Our target was an anti-sigma regulatory factor, a Ser/Thr protein kinase from Halopolyspora algeriensis, or possibly one domain of it: MEEGASSSRRRSMSLSVCDPVEELSLVRTVSRTWLRGYSDSTVLDALLVLDNLFTDAIRSGRTPRHVWLGFNSEGRLELEIIATQPSRQIASLGPLLISGGLGRLMLEDLTHSWGVESDEHQQRMWAVLEMTSWSLGQ

The starting binder was a nanobody, numbered here straight along its chain: QVQLVESGGGLVQAGGSLRLSCAASRSGFIIFIMGWYRQAPGKQRELVADILSDGDTGYADSVKGRFTIARDNAKNTAYLQMNSLKPEDTAVYYCNAIVFRRRFKELWGQGTQVTVSS

This is the structural model for those sequences.
Amino acid sequence: MEEGASSSRRRSMSLSVCDPVEELSLVRTVSRTWLRGYSDSTVLDALLVLDNLFTDAIRSGRTPRHVWLGFNSEGRLELEIIATQPSRQIASLGPLLISGGLGRLMLEDLTHSWGVESDEHQQRMWAVLEMTSWSLGQ
Amino acid sequence: QVQLVESGGGLVQAGGSLRLSCAASRSGFIIFIMGWYRQAPGKQRELVADILSDGDTGYADSVKGRFTIARDNAKNTAYLQMNSLKPEDTAVYYCNAIVFRRRFKELWGQGTQVTVSS
């Protein structure tokens, strides 16, 4: 029935997060395992990007609620974090990545592209990375 | 409250086979990873095999080609078929799962002894 039409989807994974600080290590573990067909160095880069986006949201007073990983039509990995905006907190309102700190330099070094989009309720942070597959012959 | 229920261990001669199973005790969870770790006396616990919800599998180098992991998503159960067993496979085997219902949790089974005699 769906063999030819809807079963040909690019690989992706959606993760919901309730308590970001306590759950980050398990989010990393699931993500690392999901990426195990790729070289160790590019998996490490993807996890560093994930950590950076995730911790930037927390440090800027936001609450990560969703993490998405998927491969786009060009074969690149897309990472996406959706975080809820702080209510009436006094903490920093802007993502720290925009201020040009070490996290931004790391993203610029490790990613093909990245960005931040926000509205009143949520912030979406995303990154696109080149991934290198394992070679059995190496 | 979810628990992992393990079965299938025992004593077997070298070259023999065993099948381990691990079932989540309840439904209503998203089970992202299920698999087994093992721990021999005096050694650290090590990953043996795991399987993702989409069917992707991974194996330790020491068991590739001899062990096969599979999961039945309808039963929330994973199976580890262990063939061509060697004395060095002797260990306590622990089922492990990473699950989500309201938050991520890591679950461990009580452990199942596997003993391979020469």
């Amino acid at each position: 029935m769906e063999e030819g039409a809807s079963s040909s989807r690019r690989r992706s994974m959606s993760l919901s997060v309730c308590d970001p600080v306590e759950e980050l290590s398990l989010v990393r573990t699931v993500s690392r395992t999901w990426l195990r067909g790729y070289s160790d160095s590019t998996v490490l880069d993807a996890l560093l990007v994930l950590d950076n986006l995730f911790t930037d949201a927390i440090r800027s007073g936001r609450t990560p609620r969703h993490v998405w990983l998927g491969f786009n039509s060009e074969g690149r990995l897309e990472l996406e974090i959706i975080a809820t905006q702080p209510s009436r907190q006094i903490a920093s309102l802007g993502p720290l990545l925009i201020s040009g700190g070490l996290g931004r330099l790391m993203l610029e070094d490790l990613t093909h592209s990245w960005g931040v989009e926000s509205d009143e309720h949520q912030q979406r942070m995303w990154a696109v990375l080149e991934m290198t597959s394992w070679s059995l012959g190496q | 409250q979810v628990q992992l229920v393990e079965s299938g261990g025992g004593l077997v001669q070298a070259g023999g086979s065993l099948r381990l199973s691990c079932a989540a005790s309840r439904s209503g969870f998203i089970i992202f990873i299920m698999g087994w770790y093992r721990q021999a006396p005096g050694k650290q616990r090590e990953l043996v095999a795991d399987i993702l919800s989409d069917g992707d599998t991974g194996y330790a180098d020491s068991v590739k080609g001899r062990f096969t992991i599979a999961r039945d998503n309808a039963k929330n159960t994973a199976y580890l078929q262990m063939n061509s067993l060697k004395p060095e496979d002797t260990a306590v085997y622990y089922c492990n799962a990473i699950v989500f219902r309201r938050r991520f949790k890591e679950l461990w089974g009580q452990g199942t002894q596997v003993t391979v005699s020469s």

The site on the target combined a helical face, from Glu22 to Trp34, with a strand from Met13 to Val17 and the loop residues Arg11, Cys18 and Arg36. The binder's CDR1 lay against the greasy middle, around Leu15 and Val30. CDR2 brought aspartates to the arginines, and CDR3 covered the region around Glu23 and Leu26. Every structure and outcome I describe was computed, and none was confirmed by experiment.

Trial 1 changed the binder's Asp54 to Thr in CDR2 and Phe104 to Leu in CDR3. I'd call the pair neutral for predicted binding, so the start remained the running best. Thr54 gave up a salt bridge to the target's Arg11, and the binder's Asp56 switched its own bridge from Arg36 to Arg11. Leu104 still lay against Glu23, Leu26 and Val27, but lacked the phenylalanine's contact with Leu15 and backbone hydrogen bond to Glu23. This trial alone could not separate the two effects.

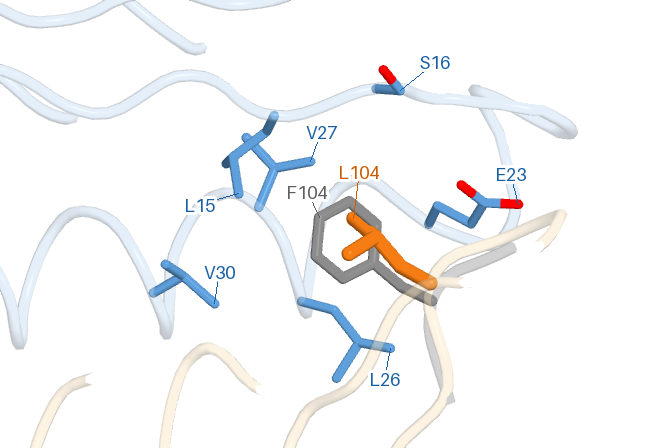
Phe104 to Leu, with the old side chain gray, the new one orange, and target residues including Leu15, Glu23, Leu26 and Val27 blue. In every panel, a dashed line is a polar contact in that particular model; some don't hold up in repeat predictions, and the text doesn't count them.

In trial 2, changing Asp50 to Gly in CDR2 left a weaker predicted binder than the running best. The aspartate had formed a salt bridge with the target's Arg36, and the variant could not be placed reliably on the target. Glycine has no side chain to offer an arginine, so I suspect an anchor had gone.

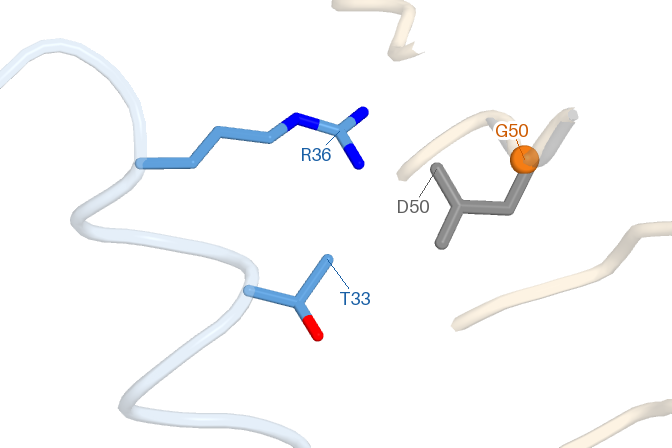
Asp50 to Gly, laid onto the earlier design's pose, near the target's Thr33 and Arg36.

For trial 3, Leu52 to Phe in CDR2, the computed outcome against the running best was a loss. Leucine had nestled against the target's Thr33 and Trp34, whereas the phenylalanine version had no trustworthy pose. Both residues are hydrophobic, so the larger, rigid ring may simply have been the wrong shape.

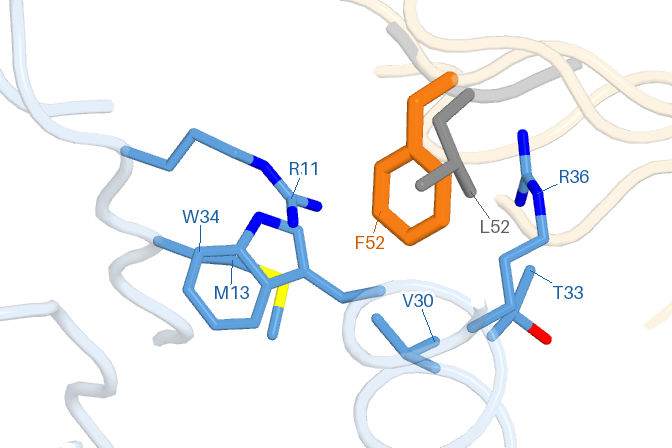
Leu52 to Phe, beside the target's Thr33, Trp34 and Arg36.

Trial 4 changed Ile33 to Ala in CDR1, and I'd call it a loser for predicted binding. The binder's isoleucine had covered Val30 and Thr33 on the target helix. With alanine, the docking became uncertain. A lone methyl group probably could not fill the same space.

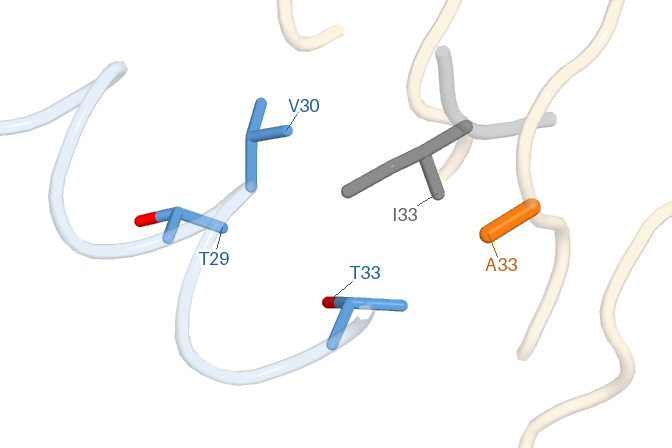
Ile33 to Ala, facing the target's Thr29, Val30 and Thr33.

Trial 5 swapped Asp50 to Ser, which was expected to weaken binding relative to the running best. Once more, no dependable pose emerged. Serine can hydrogen bond, but it is shorter and uncharged, so both substitutions here suggested that the target's Arg36 needed the carboxylate.

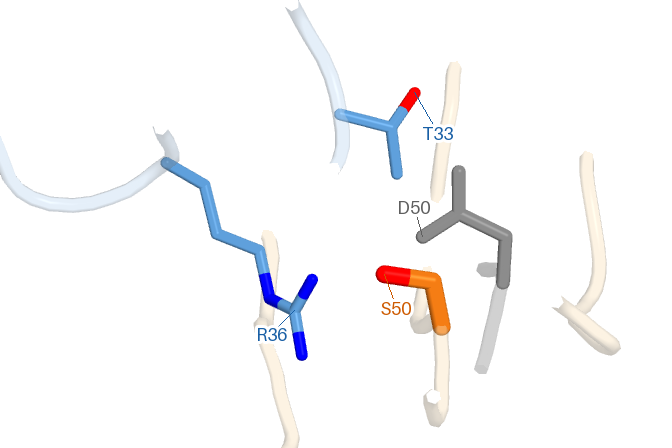
Asp50 to Ser, with the target's Thr33 and Arg36.

Trial 6 combined Asp56 to Ile in CDR2 with Arg102 to Gly in CDR3. The modelled outcome was a wash, and neither change was kept. Asp56 had made a salt bridge and a backbone hydrogen bond with the target's Arg36, while isoleucine only brushed Arg11, Thr33, Trp34 and Arg36. Position 102 grazed the target's Cys18 before and after. Unless the changes offset each other, the charge at 56 mattered less than the one at 50.

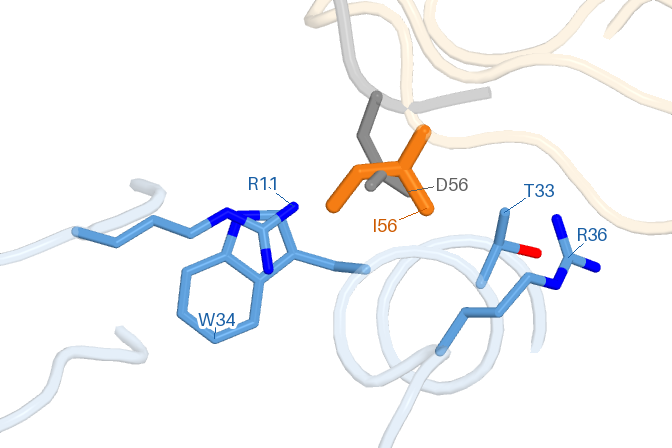
Asp56 to Ile, among the target's Arg11, Thr33, Trp34 and Arg36.

Trial 7 took Phe104 to Gly, a loser in the prediction when set against the running best. The ring had rested on the target's Leu15, Glu23, Leu26 and Val27, and without it the binder found no convincing placement. Glycine presumably left that patch bare, and may also have loosened the loop.

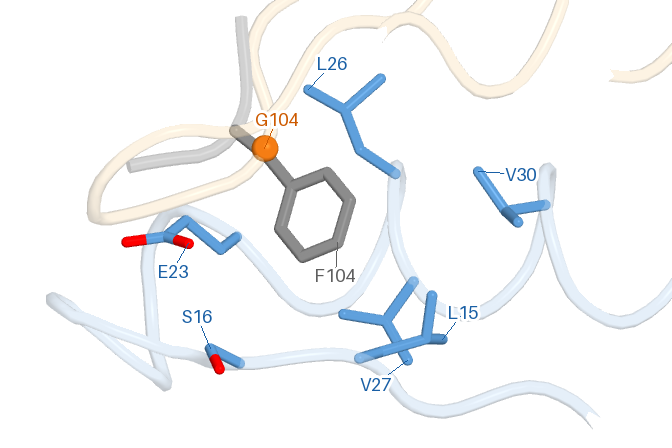
Phe104 to Gly, laid onto the earlier design's pose, near the target's Leu15, Glu23, Leu26 and Val27.

In trial 8, Phe104 to Leu on its own made a far stronger predicted binder, which became the running best. Leucine packed against the target's Glu23 and Leu26, and the binder's neighbouring Arg103 gained a salt bridge to Glu23. Leucine itself touched less than the ring had, so its own contacts did not explain the gain; perhaps it let the loop settle better. Looking back, Thr54 seems to have cancelled this benefit in trial 1.

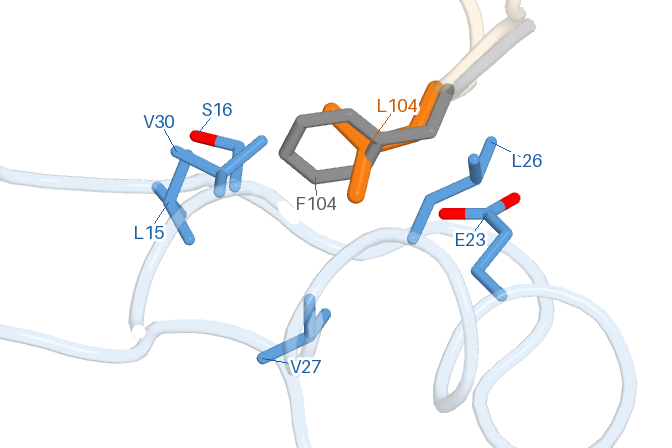
Phe104 to Leu, beside the target's Glu23, Leu26 and Val27.

For trial 9, Leu104 to Met, the predicted outcome against that new running best was a wash, and leucine stayed. Methionine kept the packing on the target's Glu23 and Leu26 and added Val27 and a backbone hydrogen bond to Glu23, while the binder's Arg103 stopped packing against that glutamate. Either nonaromatic, greasy side chain seemed to suit the spot.

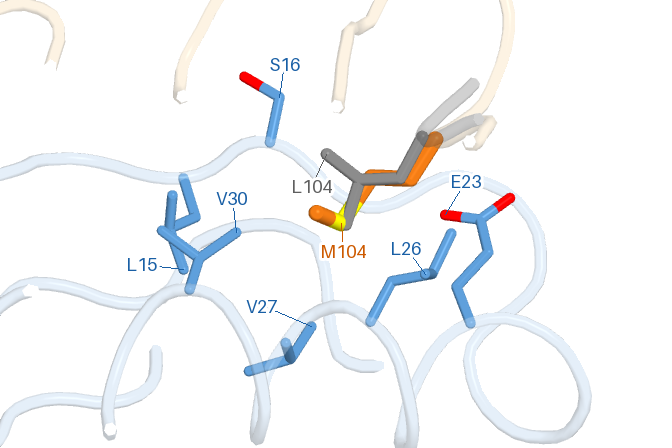
Leu104 to Met, near the target's Glu23, Leu26 and Val27.

Trial 10 paired Asp56 to Asn with Lys105 to Gln in CDR3. I'd call this a winner for predicted binding, and both changes joined the running best. Asn56 kept the backbone hydrogen bond to the target's Arg36 and replaced the salt bridge with a neutral hydrogen bond. Position 105 only skimmed the target's Leu26 either way, and the binder's Arg103 lost its packing against Glu23. These contacts offered no clear explanation, and neither change could take the credit alone.

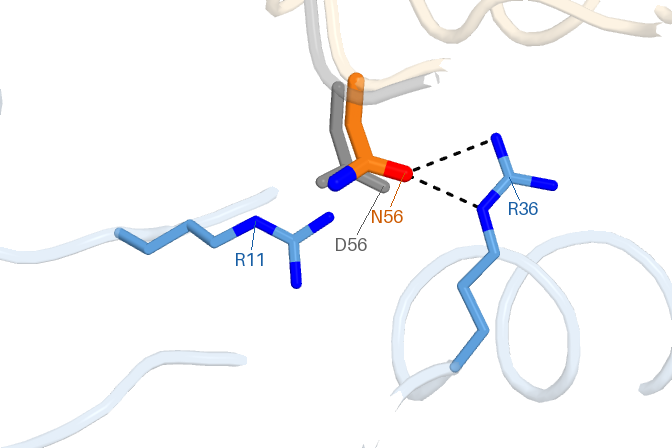
Asp56 to Asn, with the target's Arg11 and Arg36.

In trial 11, swapping Phe32 to Tyr in CDR1 gave a stronger binder in the model, and it too was carried forward. The ring still sat on the target's Leu15 and Val30, but now tyrosine hydrogen bonded to the backbone of Ser16. The binder's Phe100 also picked up packing against Cys18. The likely advantage was that a hydroxyl satisfied a polar group on the strand without sacrificing hydrophobic contact.

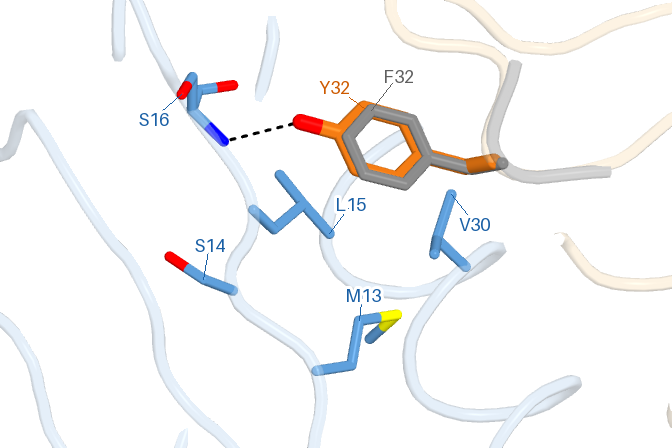
Phe32 to Tyr, beside the target's Leu15, Ser16 and Val30.

Trial 12 made Ile30 to Val in CDR1 together with Asp50 to Gly. Against the running best, the computed outcome was a large loss. Valine lost isoleucine's faint touch on the target's Ser16. Glycine lost the salt bridge to Arg36, and the binder's Asn56 lost its backbone hydrogen bond to that same arginine. Given trial 2, I suspect mainly Gly50, though Val30 was never tested alone.

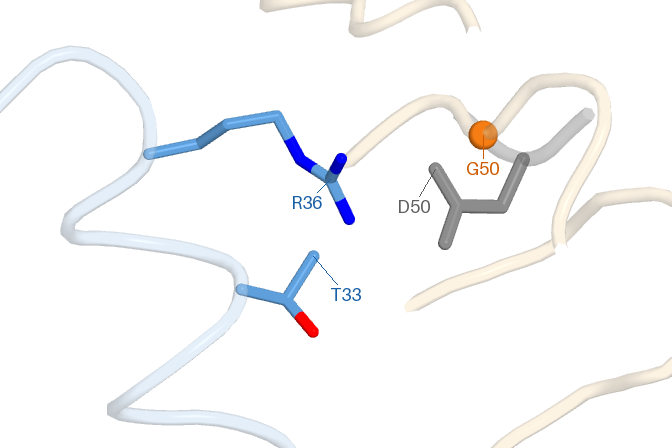
Asp50 to Gly, near the target's Thr33 and Arg36.

Trial 13 changed Leu52 to Ile, which I'd call neutral for predicted binding, so the running best kept leucine. Isoleucine held on to the target's Thr33 and Trp34 and also reached Arg36, while the binder's Asp54 gained a hydrogen bond to Trp34. The extra contacts brought no clear benefit. Considered alongside phenylalanine, this suggested room for a branched aliphatic residue of about leucine's size.

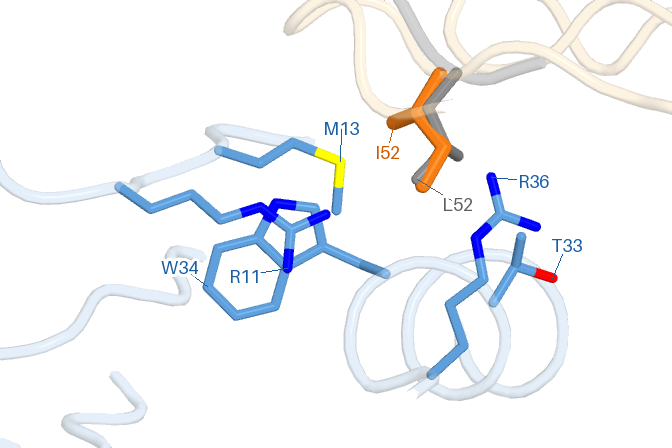
Leu52 to Ile, against the target's Thr33, Trp34 and Arg36.

In trial 14, Asp54 to Gln left a weaker predicted binder than the running best. The salt bridge to the target's Arg11 disappeared, and glutamine made only glancing contact with Arg9, Ser12 and Trp34. The binder's Asn56 also lost a hydrogen bond to Arg36. As with threonine earlier, a neutral side chain appeared to be a poor substitute for an acid beside these arginines.

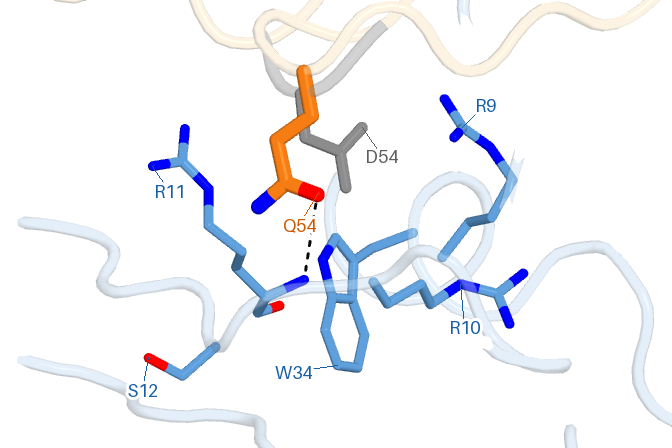
Asp54 to Gln, among the target's Arg9, Arg11, Ser12 and Trp34.

Trial 15 combined Phe100 to Leu with Leu104 to Phe, both in CDR3. The predicted outcome against the running best was a large loss. Phe100 had spread across the target's Ser16, Val17 and Cys18, whereas leucine hardly reached Ser16. At 104, leucine by now touched Leu15, Glu23, Leu26 and Val27 and made the backbone hydrogen bond to Glu23, and phenylalanine did the same. Lost packing at 100 was a plausible cause, but this trial also reversed the favourable change of trial 8, so both may have contributed.

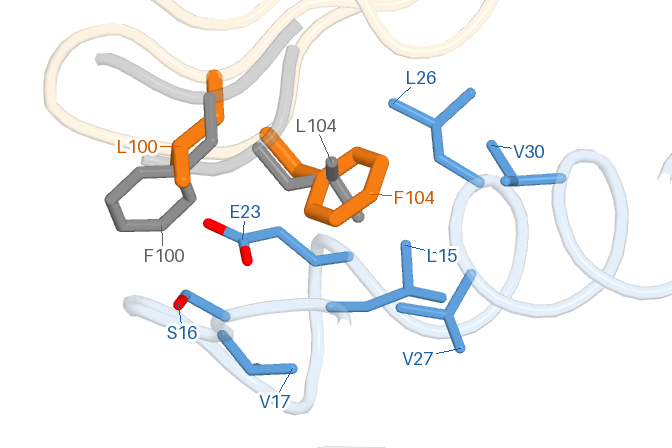
Leu104 to Phe and Phe100 to Leu, with the target's Ser16, Val17, Cys18-adjacent strand, Glu23 and Leu26.

The best design overall was therefore the one from trial 11, carrying Phe32 to Tyr, Asp56 to Asn, Phe104 to Leu and Lys105 to Gln. It had a confidently modelled interface and was predicted to bind far better than the start: QVQLVESGGGLVQAGGSLRLSCAASRSGFIIYIMGWYRQAPGKQRELVADILSDGNTGYADSVKGRFTIARDNAKNTAYLQMNSLKPEDTAVYYCNAIVFRRRLQELWGQGTQVTVSS

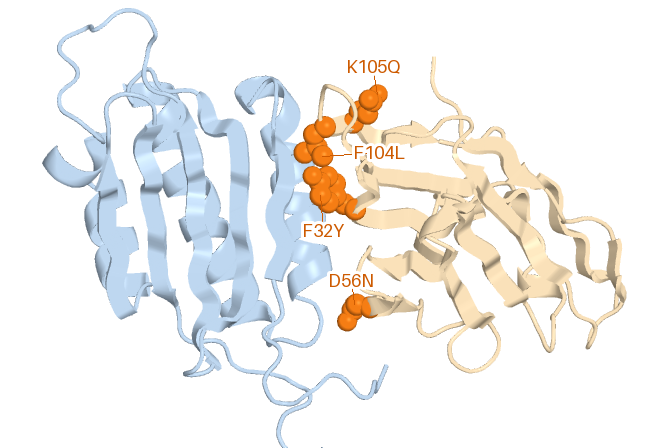
The final complex, with the target pale blue, the binder pale orange, and side chains that differ from the start as orange spheres.

So what did this target want? The predictions favoured a hydrophobic centre with well-placed charges around it. On the binder, that meant tyrosine at 32 to cover Leu15 and Val30 and bond to the strand, isoleucine at 33 against the helix, leucine or isoleucine at 52 beside Trp34, and leucine or methionine at 104 over Leu26. Phe100 along the strand looked worth keeping, although it was never changed alone.

Around that centre, the predictions favoured aspartate at 50 for the target's Arg36 and at 54 for its Arg11, while position 56 could do without a charge. The binder's Arg103 paired with Glu22 and Glu23, and Ile98 and Glu106 lay against the helix, but none of these was varied. What the predictions counselled against was neutralising 50 or 54, cutting 33 or 104 down to a tiny residue, and placing phenylalanine at 52 or 104.